Engineer: What surface does the binder cover?

Analyst: A patch of helices and an adjoining loop on a fungal cytochrome c oxidase subunit, with aromatic, aliphatic and polar side chains exposed. Every structure here, and every gain, loss or tie, is a computed estimate rather than a measurement.

Engineer: The target sequence is: MSDIKIETAPFDARFPHTNQTKHCWQNYVDYNKCITKNGEDFPACQQFFKAYRSLCPAEWTTKWDDAKDNGVLPFNLKP

The starting nanobody, numbered sequentially rather than by an antibody scheme, is: EVQLVESGGGVVQPGGSLRLSCVASRIISLLGMFAWYRQTPGNQRDWLATIVLVTYRYYADSVKGRFTVSRDNAKNTVYLQMNSLRPEDTALYYCRDMFEDYWGQGTLVTVSS

Backbone model:
């Protein structure tokens, strides 16, 4: 039986089923890999920034940025 | 208020395996971002692994390929599966809720023959 609502807000971590959540994280990661490789001012990285800012709740990206600055999200990963 | 309780530590021989658990008192504390650390005497806590959302996992080079972080949302639990354990893995292991910035009290792992 599937009577449980998927979610009533853009993201509910109890029900992380949406492609929006996956795309949010993927763009956040792609932005950070891009600027690590090319520098913060590299124009092509801005497409990823704009995408994750629209897809991700700001509270999450703030906490992810803090974790990145503390070294717990290693964005030195190469393809 | 969020509380984290680690368990599963113990004594194991080199090459052995252990599975650590971290149970959170509230579902919100596990659903964003969670990390495992360890600390040896006289040293700072070392980051080991991070799990983001459900499936995104990141590891320090020192444990990559040997340790796996995972979660069970139904039980509000995050796991650290530790394989191919070495004496240098002996440490106090902590879990951390990165969203609420809470730490557990730690669970001791001893790898010795």
């Amino acid at each position: 039986m599937s009577d449980i609502k998927i979610e009533t807000a853009p993201f509910d971590a109890r029900f992380p089923h949406t492609n929006q959540t996956k795309h949010c994280w993927q763009n956040y990661v792609d932005y950070n890999k891009c600027i690590t490789k090319n520098g913060e001012d590299f124009p092509a990285c801005q497409q990823f920034f704009k995408a994750y800012r629209s897809l991700c709740p700001a509270e999450w990206t703030t906490k992810w940025d803090d974790a990145k600055d503390n070294g717990v999200l290693p964005f030195n990963l190469k393809p | 208020e969020v509380q984290l309780v680690e368990s599963g530590g113990g004594v194991v021989q080199p090459g052995g395996s252990l599975r650590l658990s971290c149970v959170a008192s509230r579902i919100i504390s596990l659903l964003g971002m969670f990390a495992w650390y360890r600390q040896t005497p006289g040293n700072q806590r070392d980051w080991l692994a991070t799990i983001v959302l459900v499936t995104y996992r990141y590891y320090a080079d020192s444990v990559k390929g040997r340790f796996t972080v995972s979660r069970d949302n139904a039980k509000n639990t995050v796991y650290l599966q530790m394989n191919s354990l070495r004496p240098e893995d002996t440490a106090l292991y902590y879990c951390r809720d990165m969203f609420e910035d809470y730490w557990g009290q730690g669970t001791l792992v001893t790898v010795s023959s």

What does Y58L do in the binder's CDR2?

Analyst: Y58L gives a predicted loss. Neither the start nor this candidate settles into a reliable pose, so contacts cannot explain it.

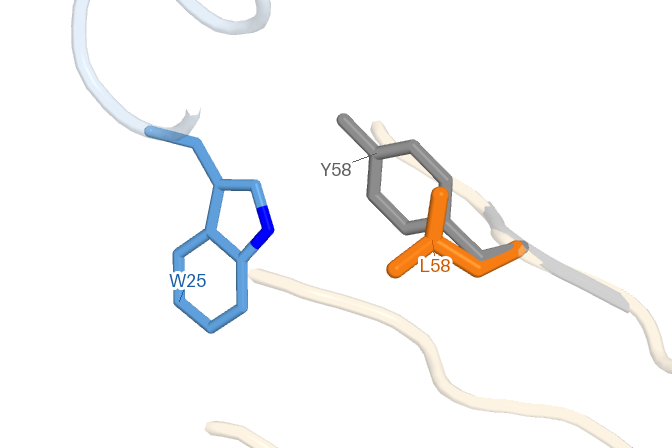
Y58L near target W25, with the old binder overlaid on the new pose; the old side chain is gray, the new one orange and target residues blue. Each close-up shows one of several predicted models, with close polar atoms joined by dashes; a bond that most other predictions lack is treated as absent in the text.

Engineer: And T50A, also in CDR2?

Analyst: T50A is a predicted loss too. It removes a hydroxyl and a methyl, but the pose remains too uncertain to interpret.

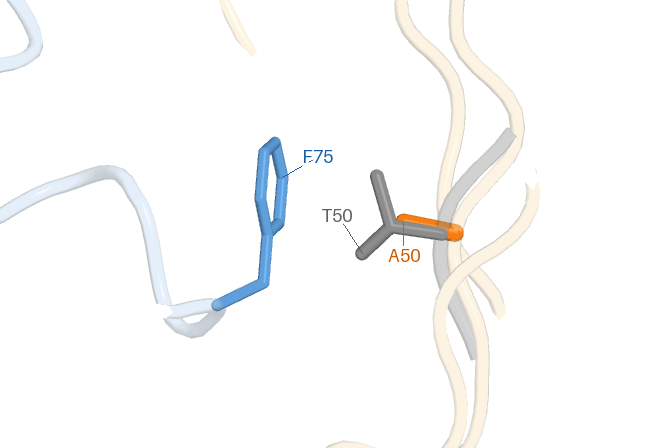
T50A near target F75, with the old binder overlaid on the new pose.

Engineer: What about Y56R in the same loop?

Analyst: The prediction for Y56R is a loss. A flexible, charged chain replaces the ring, again without a dependable pose. The start remains the baseline.

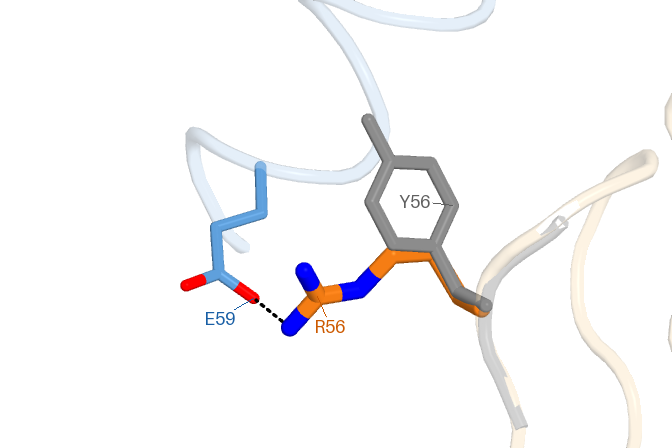
Y56R near target E59, with the old binder overlaid on the new pose.

Engineer: How about Y56S?

Analyst: Y56S brings a predicted gain and becomes the baseline. A credible pose appears, with the serine resting against the target's helical W25 and hydrogen bonding to it. A small polar side chain may help CDR2 settle beside that ring.

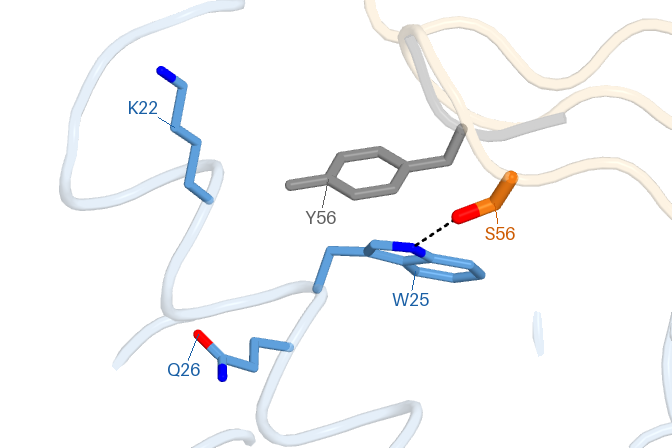
Y56S with target K22, W25 and Q26.

Engineer: What happens with L53R+S56T in CDR2?

Analyst: L53R+S56T produces a large predicted loss. Both original residues touch target W25, and the candidate has no reliable pose. Charge replacing leucine or branching beside the serine's hydroxyl could be responsible; the pair doesn't separate them.

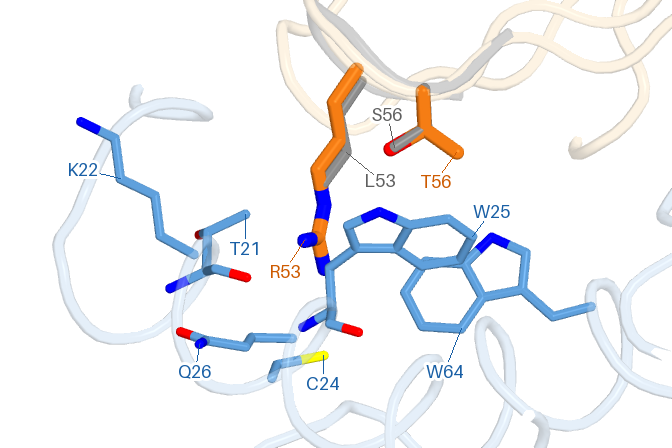
L53R+S56T overlaid on the earlier pose, with target T21, K22, W25 and Q26 among the residues drawn.

Engineer: And L31V in CDR1?

Analyst: L31V is a predicted gain, so it joins the baseline. Leucine reaches target F11, P16, T21 and W60, while valine keeps only the last two. Binder L30 also leaves target P16, and binder M33 and T50 leave target L73. The shorter side chain may fit more comfortably, but these thinner contacts don't explain the gain.

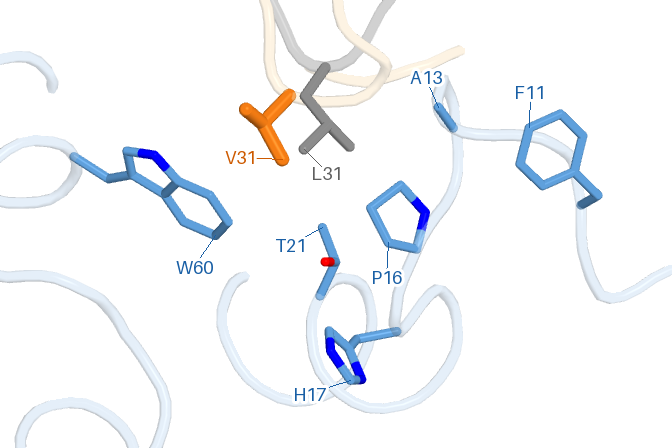
L31V with target residues including F11, P16, T21 and W60.

Engineer: What about L30F+V52L+L53V+F99L, across all three CDRs?

Analyst: For L30F+V52L+L53V+F99L, the predicted loss is large. In the baseline, binder L30 has no steady partner, V52 and L53 lie against target W25, and F99 meets target W60, K63 and W64. The pose becomes uncertain, perhaps because packing changes at two aromatic patches at once.

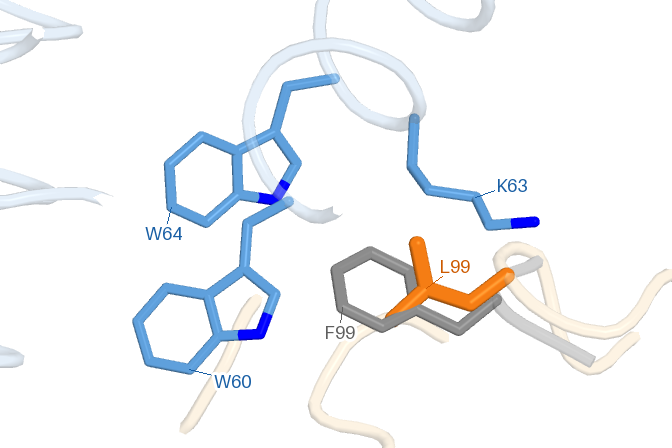
F99L overlaid on the earlier pose, with target W60, K63 and W64.

Engineer: How does I27V+S56P fare?

Analyst: I27V+S56P comes out as a predicted loss. Binder position 27, in CDR1, makes no lasting contact either way. Proline still touches target W25 but lacks serine's hydrogen bond and restricts the backbone, making it the likelier, though unisolated, cause.

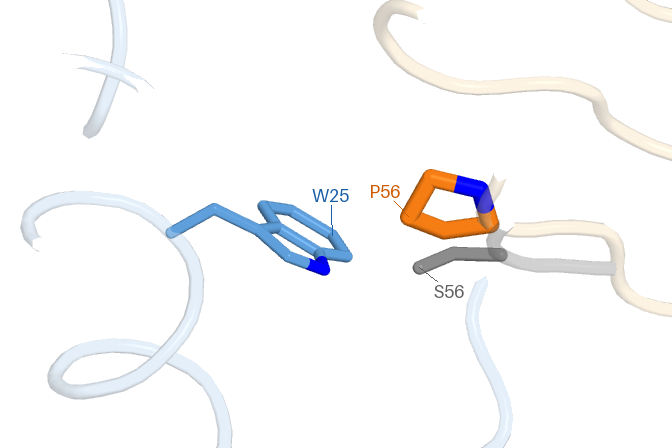
S56P with target W25.

Engineer: And L53R+F99L?

Analyst: A large predicted loss follows L53R+F99L, and no reliable pose survives. Binder L53's nonpolar contact with target W25 and F99's aromatic contact with target W60 and W64 are both altered. Each swap appears in an earlier losing candidate, but never alone, so either could be at fault.

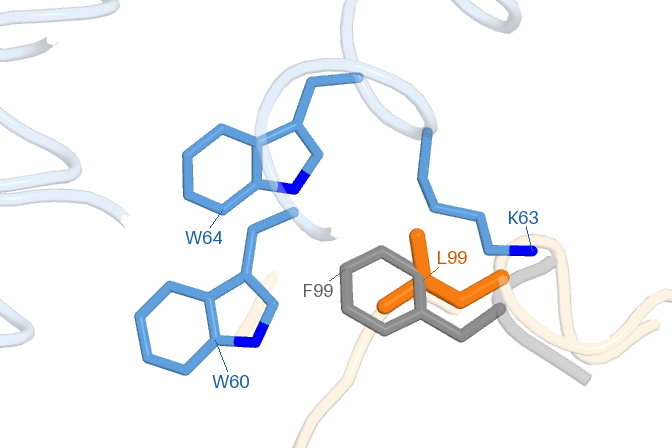
F99L overlaid on the earlier pose, beside target W60, K63 and W64.

Engineer: What does T50V do?

Analyst: T50V causes a large predicted loss. The threonine hydrogen bonds to the backbone of V72 in the target's loop, whereas valine leaves the pose uncertain. Valine has nearly the same shape with a methyl replacing the hydroxyl, which suggests that bond matters.

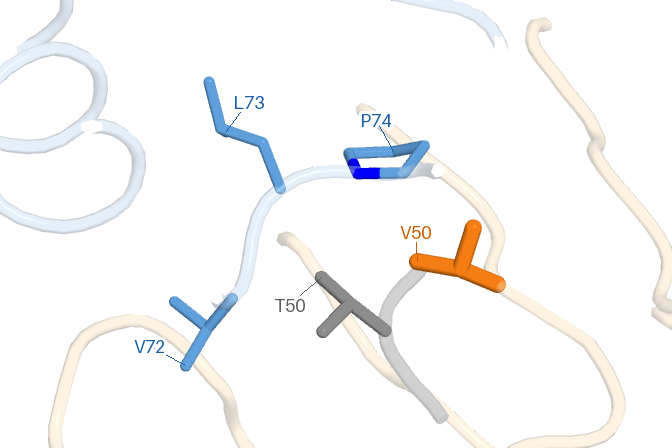
T50V with target V72, L73 and P74.

Engineer: What about Y58F+M98A?

Analyst: Y58F+M98A yields a predicted gain, and both swaps carry forward. Phenylalanine keeps tyrosine's contacts with target W25, L73 and P74 and adds F75, so a ring without a hydroxyl may suit this nonpolar patch. In CDR3, methionine grazes target K63, A67 and V72, and alanine grazes only V72.

Nearby, binder M33 shifts from target K63 to L73, and binder T50 now nestles against target V72. Binder E100 forms a salt bridge with target K63, while binder F99 loses its backbone hydrogen bond to that lysine. Neither swap can take sole credit.

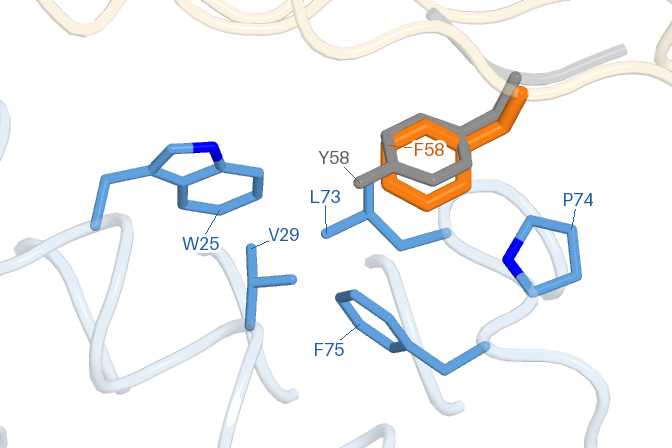
Y58F with target W25, V29, L73, P74 and F75.

Engineer: And T50G?

Analyst: With T50G, the predicted loss is large. Glycine has no side chain to pack against target V72 or bond to its backbone, and the pose becomes unreliable. Alanine, valine and glycine all lack the hydroxyl, supporting a role for it.

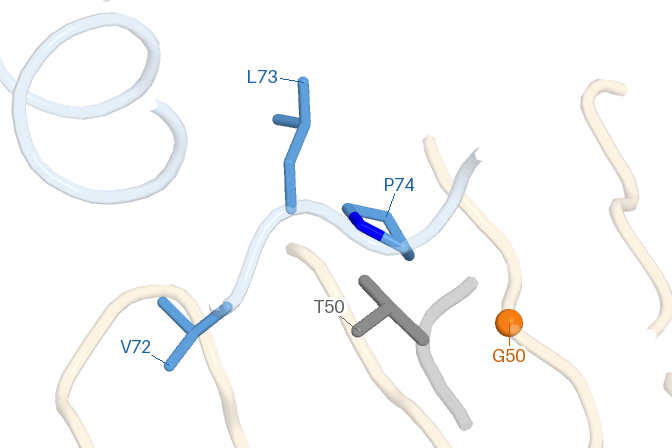
T50G with target V72, L73 and P74.

Engineer: How about R96F in CDR3?

Analyst: R96F shows a predicted loss. Arginine only brushes target V72, and phenylalanine finds no steady partner. So faint a contact explains little; arginine might instead support the binder's own loop.

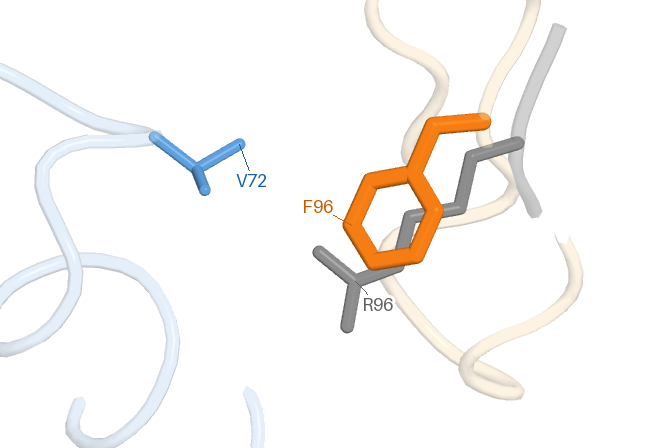
R96F with target V72.

Engineer: What happens with S56L?

Analyst: S56L leads to a large predicted loss. Serine touches and hydrogen bonds to target W25, while leucine gives no trustworthy pose. Its branched, nonpolar side chain cannot make that bond and may fit poorly.

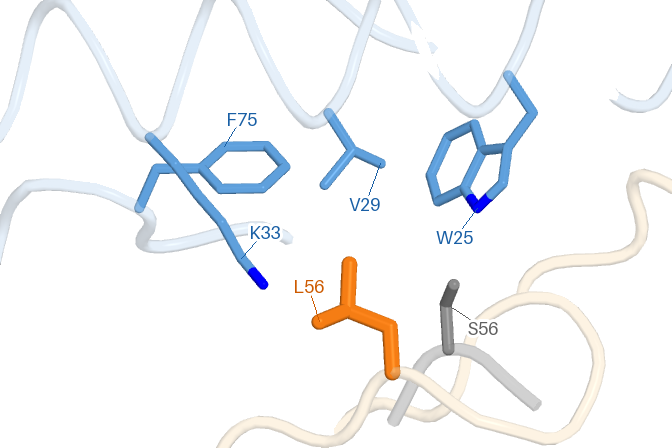
S56L with target W25, V29, K33 and F75.

Engineer: And L53M+F99W?

Analyst: L53M+F99W is a predicted tie, so the baseline stays. Methionine keeps leucine's contact with target W25 and adds T21 and K22. Tryptophan keeps phenylalanine's contacts with target W60, K63 and W64 and regains the backbone hydrogen bond to K63, but binder E100 loses its salt bridge. These changes may offset each other.

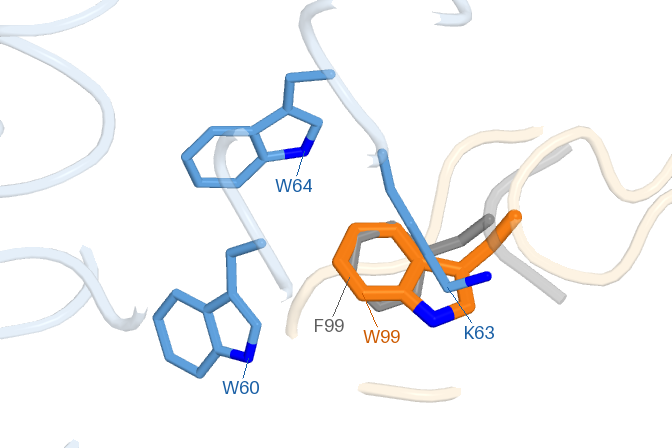
F99W with target W60, K63 and W64.

Engineer: What about V54E+S56Y+E100D+D101N?

Analyst: V54E+S56Y+E100D+D101N delivers a predicted gain and becomes the baseline. Tyrosine trades serine's hydrogen bond to target W25 for one to Q26, and its ring lies against W25 and V29. Aspartate at binder position 100 preserves the salt bridge with target K63. Positions 54 in CDR2 and 101 in CDR3 have no steady partners before or after. Binder L53 also reaches target K22, and binder framework K64 meets target P79.

No swap is isolated here. Tyrosine is the starting residue that serine earlier improves on, so its value seems to depend on the rest of the binder.

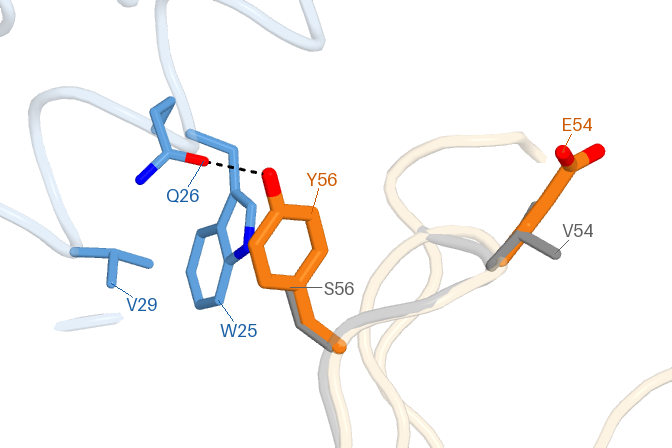
S56Y and V54E with target W25, Q26 and V29.

Engineer: Which design is best overall?

Analyst: That last candidate, with a confidently modelled interface and a large predicted gain over the start. Its net changes are L31V+V54E+Y58F+M98A+E100D+D101N, giving: EVQLVESGGGVVQPGGSLRLSCVASRIISLVGMFAWYRQTPGNQRDWLATIVLETYRFYADSVKGRFTVSRDNAKNTVYLQMNSLRPEDTALYYCRDAFDNYWGQGTLVTVSS

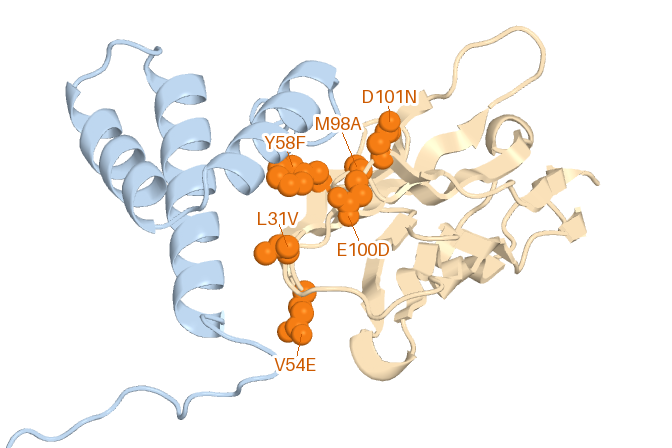
The final complex, with the target pale blue, the binder pale orange and side chains that differ from the start as orange spheres.

Engineer: So what does this target want from a binder?

Analyst: The predictions favor nonpolar cover for its tryptophans and loop, with a few well-placed polar bonds. Binder V52, L53, Y56 and F58 surround target W25, and F58's ring also spans target L73 to F75. Binder V31 meets target W60, while M33 and an aromatic residue at 99 cover target W64. Binder framework W47 lies along the target's loop, and framework K64 bonds to the backbone of target K78.

They also favor threonine at binder position 50 for the backbone of target V72, and an acid at binder position 100 facing target K63. At binder position 56, serine or tyrosine can supply a hydrogen bond, depending on context.

They disfavor removing the hydroxyl at binder position 50, leucine or arginine at 56, and phenylalanine at 96. Binder swaps L53R, F99L, S56T and S56P warrant caution too, though their predicted losses come only in combination.